# Interface mutations in a minibinder designed against a Phenylobacterium gluconokinase

The target was a GntK/IdnK-type gluconokinase from an unclassified Phenylobacterium.

Target sequence: MTPRTLIVVMGVAGSGKSTVGRAMADRLGLPFVEADDFHSAANREKMAAGRPLDDTDRKPWVASLCATLAESEAPVTVLACSALTPAVRRWLAAGFPGVVRYILLSGSAELIGARLAARRGHLVGQALLESQFAALTPPADALVTDVARPVEAVVAELCAELAEFAPH

Starting binder sequence: QNFLSEEEKQEVLERALRLIELAKKKYEAGEIDKEGAEEVMVAAWEYESAKEKGDDEKQKKLIERLDELEKEVLQ

The two are predicted to dock like this:
Amino acid sequence: MTPRTLIVVMGVAGSGKSTVGRAMADRLGLPFVEADDFHSAANREKMAAGRPLDDTDRKPWVASLCATLAESEAPVTVLACSALTPAVRRWLAAGFPGVVRYILLSGSAELIGARLAARRGHLVGQALLESQFAALTPPADALVTDVARPVEAVVAELCAELAEFAPH
Amino acid sequence: QNFLSEEEKQEVLERALRLIELAKKKYEAGEIDKEGAEEVMVAAWEYESAKEKGDDEKQKKLIERLDELEKEVLQ
């Protein structure tokens, strides 16, 4: 049985996880999954109210995500997921039937904060981002890429690094 | 109240992680449903967290839950 690979595009809010992940998946011919689609209604309400999730909230979210990923037979899948903490990453590794690899979309707090402020225009966005940077513990084995560059350049670089995962 | 030693608590954690592996295999084989696999994963990770926090009462409840899941879902 050939082991499956999950390529996780991770980072804080505003780093471009879904945009980069979807574009990369499209160019490599790989399926794309959005982790945010798997939040419970309760988690969505909590986030809409501006309240951060805790680990009790996140465990069912990761379990649902992993169970859904297990339904696929695709040898490689691209996932957009914040995956900020070692606990979430341990759960993904335990729950996913295969090997997990991380791509960290890295950018300065100033750059990413400006992107979030342009969307919301409030201090609330800055406080939430600060909390996410504080929570972020980069995995030692992540492929790190700088999101200050144009999205097209970031996607092209990642596709080149990950060309071996493209199907034939 | 000394319900388990630290070594015994670690053994429960290792068992919980093995139950995740079993649940994954049974779900892939179609022997349990998605909800069952999710419940095993969540229970195991809840035990991990309770152990890290030193919460013995929650650990006791989760050991019972893991026993229940092994019997009702994974058998």

All structures and effects on binding described here were inferred by computation, and none was measured.

## The middle of binder helix 2

The first trial, M41G, was predicted to hurt binding severely. Binder M41 had rested against target A63 and C66, and with glycine in its place the binder could not be positioned reliably on the target. Glycine removes the nonpolar side chain and also tends to destabilize helices, so either effect may have contributed. The starting design remained the parent sequence, the best so far and the basis for the next trial.

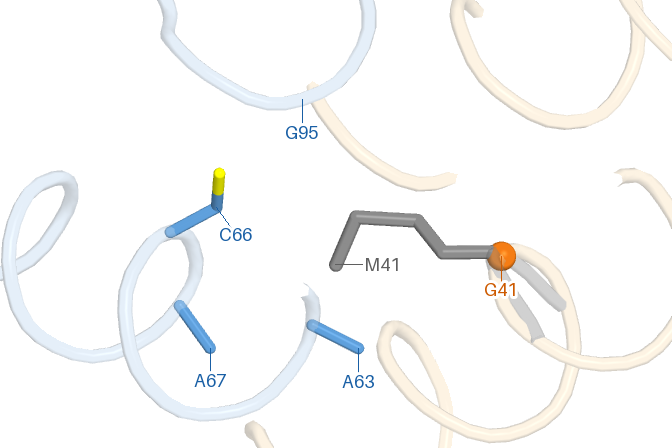
M41G overlaid on the parent's pose, with the old side chain in gray, the new residue in orange and target A63, C66, A67 and G95 in blue. These views use one predicted model apiece and draw its polar contacts as dashes; a bond that most other predictions lack is treated as absent in the text.

With E48M engineered into the binder, the target was expected to find it a far looser partner. Binder E48 had formed a salt bridge with target R90 and a hydrogen bond with target W91. Methionine has a similar length but no carboxylate to serve these partners, which may explain why no dependable complex emerged. The mutation was not kept.

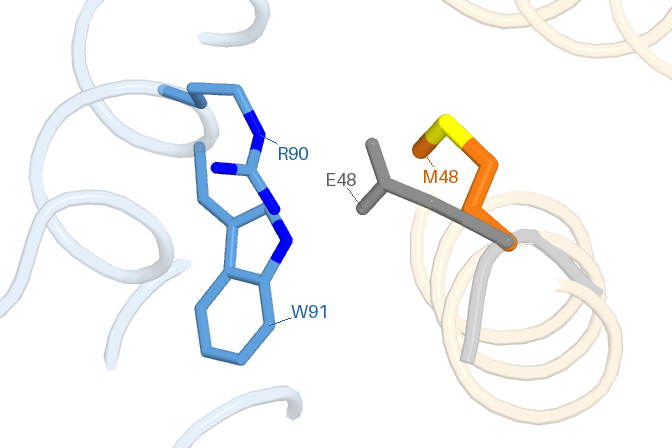
E48M overlaid on the parent's pose, beside target R90 and W91.

According to the model, E38W probably impaired recognition of the target, and by a wide margin. Binder E38 had lain against A63, S64 and A67 on a target helix, whereas the variant's placement was uncertain. Such small target residues let a neighboring helix approach closely, plausibly leaving too little room for an indole ring. The parent sequence was unchanged.

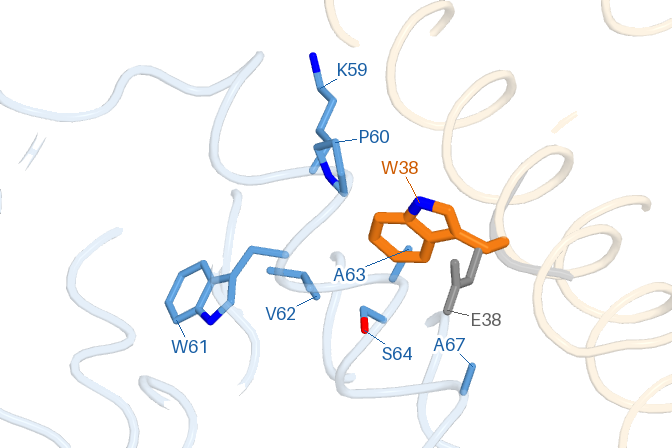
E38W overlaid on the parent's pose, with target residues K59 through S64 and A67.

The computed outcome of E38I was a gain in binding. Isoleucine touched the same target residues as glutamate had, namely A63, S64 and A67, so the gain did not come from new partners. A compact, branched hydrocarbon may have fitted this largely nonpolar patch while avoiding the cost of partly burying a charge. E38I was carried into the parent sequence.

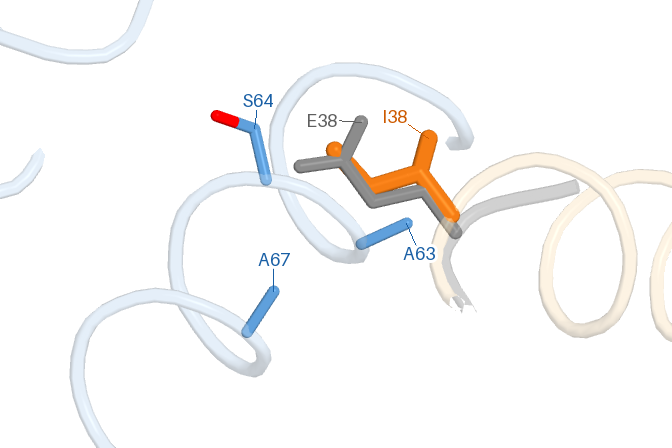
E38I beside target A63, S64 and A67.

## The surfaces around target K59, R90 and A94

L17Y gave a better predicted binder. On binder helix 1, L17 had made no persistent contact with the target, whereas Y17 leaned against target A94. The longer aromatic side chain presumably spanned a gap that leucine could not, extending the buried surface. The parent sequence became L17Y+E38I.

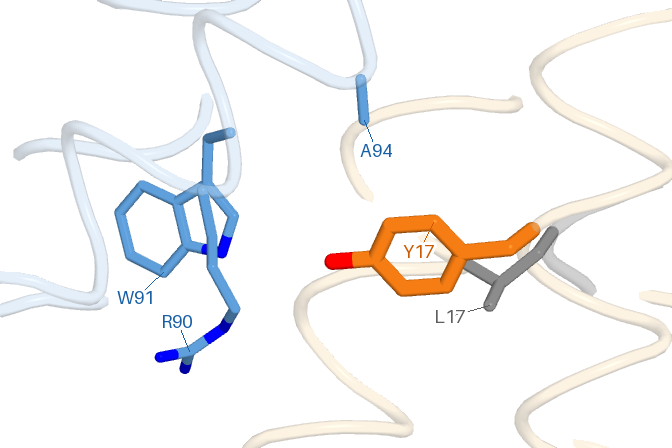
L17Y with target R90, W91 and A94.

For W45M, the model expected binding to fall sharply. Like tryptophan, methionine at this helix 2 position met target K59, V62, A63 and W91, but a thin, flexible chain probably filled the space less well than a broad ring. Contacts also shifted elsewhere. Binder K24 exchanged a hydrogen bond to the backbone of target F96 for one to G95, and binder M41 reached target A67, while binder Y27 and K34 lost their packing against target A70 and T68, respectively. W45 was retained.

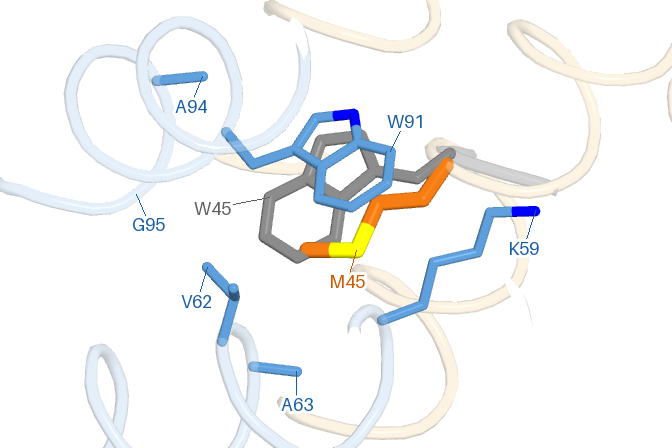
W45M among target K59, V62, A63, W91, A94 and G95.

E52R appeared, in the prediction, to hurt binding badly. Binder E52, further along helix 2, had formed a salt bridge with target R90, and the variant could not be docked with any certainty. Reversing the charge likely replaced an attraction with repulsion between arginines. The mutation was discarded.

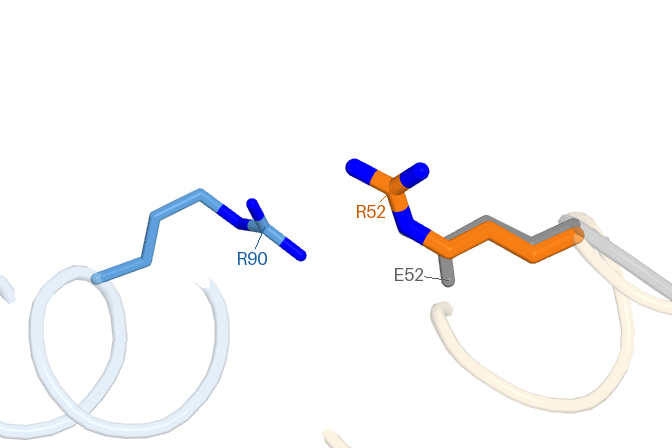
E52R next to target R90.

With E48D built in, the binder was predicted to be a looser partner for the target. Aspartate preserved the negative charge but kept neither the salt bridge to target R90 nor the hydrogen bond to target W91. Binder E52 lost its own bridge to R90 as well. Aspartate is one methylene shorter than glutamate, which suggested that reach mattered here along with charge. E48 stayed in the parent sequence.

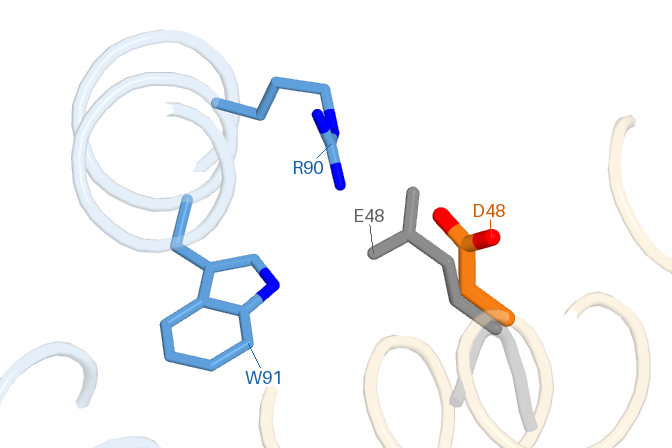
E48D with target R90 and W91.

By the model's estimate, V42W probably caused a large impairment in recognition of the target. Binder V42, on helix 2, had sat against target K59 and P60, and with tryptophan no well-defined binding arrangement was found. The ring may have been too large for a space that accommodated valine. V42 was kept.

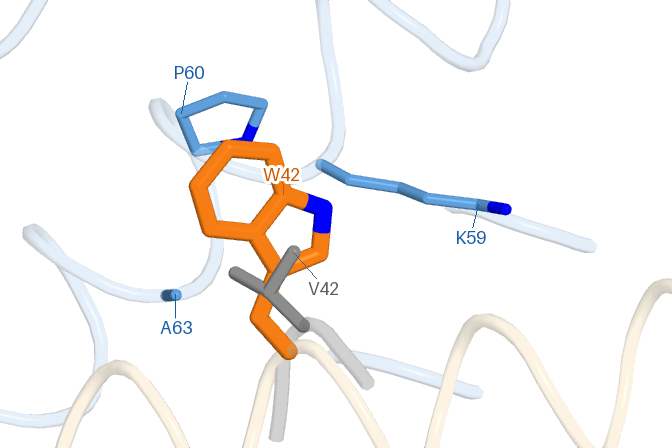
V42W beside target K59, P60 and A63.

The predicted outcome of E46Q was a large loss of binding. Glutamine at this helix 2 position still lay alongside target K59, but the salt bridge made by glutamate was gone, and binder V42 no longer touched target P60. Because the two side chains are nearly the same size, the missing negative charge was the likeliest cause. The mutation was not carried forward.

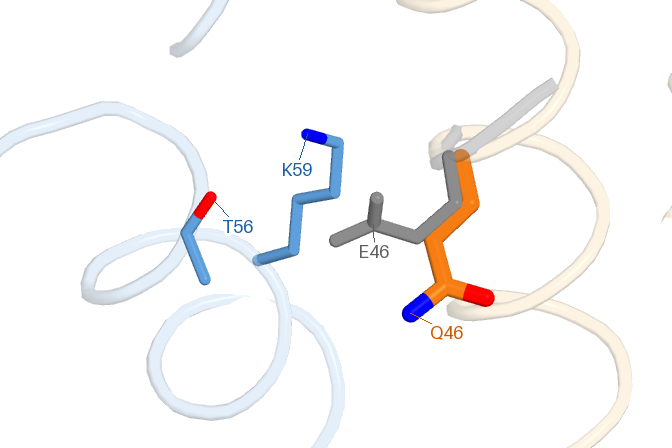
E46Q with target T56 and K59.

## The patches around target A67, A70 and W91

E28V gave essentially no change in predicted binding. On binder helix 1, E28 had contacted P97 in a target loop, whereas valine contacted target A70. Meanwhile, binder Y27 lost its packing against A70, and binder K34 its packing against target T68. The gained and lost contacts may have roughly cancelled, and the parent sequence kept E28.

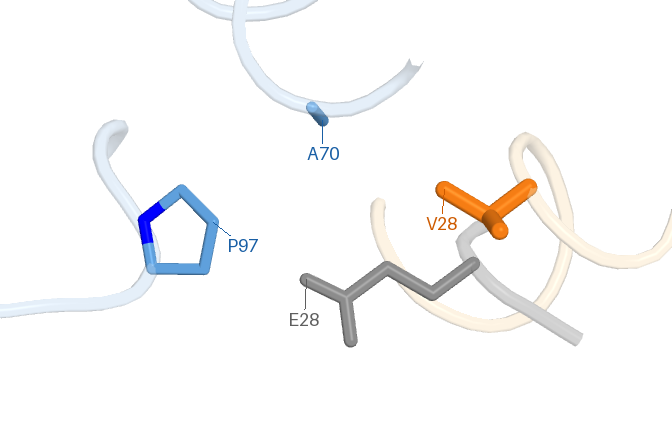
E28V with target A70 and P97.

For I38L, binding was expected to drop steeply. Binder I38 had fitted against target A63, S64 and A67, but its isomer yielded no trustworthy complex, so there were no new contacts to explain the result. Leucine branches one carbon further from the backbone than isoleucine, and this closely apposed patch may have been sensitive to shape as well as hydrophobicity. I38 was retained.

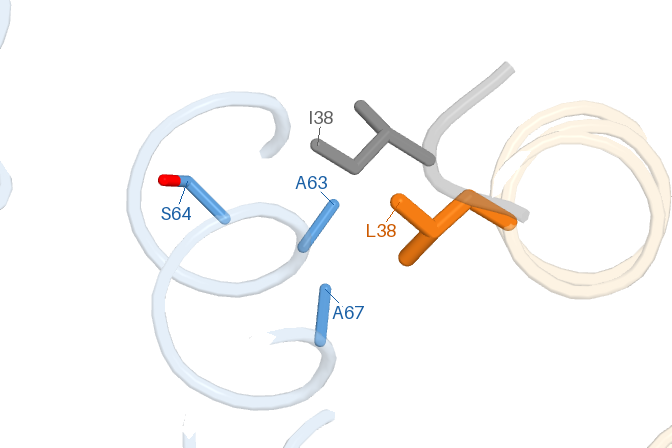
I38L beside target A63, S64 and A67.

E48L seemed from the calculation to weaken binding greatly. Leucine could offer neither glutamate's salt bridge to target R90 nor its hydrogen bond to target W91, and the binder's position became uncertain. Together with E48M and E48D, this suggested that the site required both a carboxylate and enough length to deliver it. The parent sequence was left as it was.

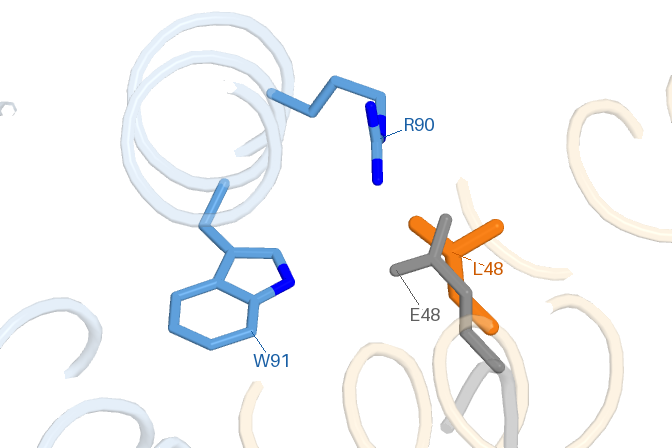
E48L next to target R90 and W91.

With Y27W introduced, the target was predicted to hold the binder more loosely. Binder Y27, on helix 1, had covered target A67, A70 and E71 and formed a hydrogen bond with E71. Tryptophan stayed against A70 and E71 but lost both the A67 contact and the hydrogen bond, and binder K34 ceased to pack against target T68. The larger ring may have seated poorly on this part of the target helix. The mutation was set aside.

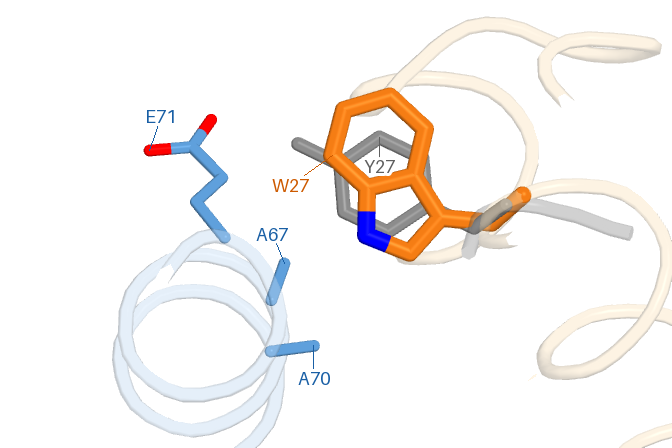
Y27W with target A67, A70 and E71.

According to the model, Y27L probably enhanced recognition of the target. Leucine kept contact with target A67, A70 and E71 while giving up the hydrogen bond. Binder M41 gained contact with target A67, and the packing of binder K34 moved from target T68 to E71. Both mutations at position 27 had lost the hydrogen bond and the T68 packing, so those losses did not explain their opposite outcomes. More plausibly, the smaller leucine let the surrounding surfaces settle together. Y27L was carried forward.

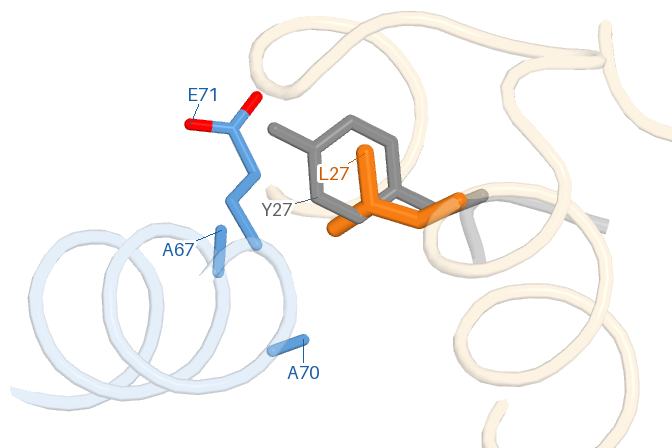
Y27L with target A67, A70 and E71.

## The interface as a whole

The best design overall was L17Y+Y27L+E38I. It was predicted to bind far better than the starting design, and its interface was modelled with confidence.

Final binder sequence: QNFLSEEEKQEVLERAYRLIELAKKKLEAGEIDKEGAIEVMVAAWEYESAKEKGDDEKQKKLIERLDELEKEVLQ

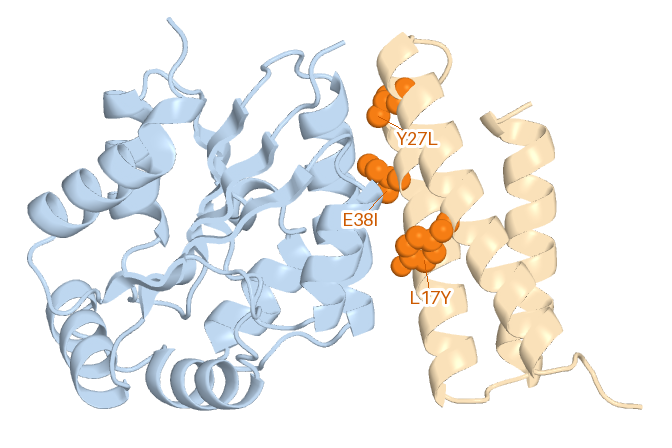
The whole final complex, with the target in pale blue, the binder in pale orange and the side chains of L17Y+Y27L+E38I as orange spheres.

The predictions favored closely fitted nonpolar side chains along the alanine-rich target helix bearing A63, A67 and A70: leucine at binder position 27, isoleucine at 38, methionine at 41 and valine at 42. Aromatic residues were preferred at binder position 45, where tryptophan bridged that helix and target W91, and at 17, where tyrosine reached target A94.

Around this core, the predictions favored glutamate at binder position 46, facing target K59, and at 48 and 52, facing target R90, with E48 also bonding to target W91. The final model further showed binder I20 against target A94, binder K24 bonded to the backbone of target A94 and F96, binder K34 paired with target T68 and E71, and binder S49 bonded to target K59, although no trial tested these binder positions. Binder position 28 accepted glutamate and valine about equally.

The changes to avoid, on these predictions, were tryptophan at binder positions 27, 38 or 42, loss of side-chain bulk at 41 or 45, and neutralizing, shortening or reversing the charge of the salt-bridging glutamates. Even the conservative mutations I38L, E46Q and E48D lowered predicted binding, suggesting that this target called for a close match in shape, charge and reach.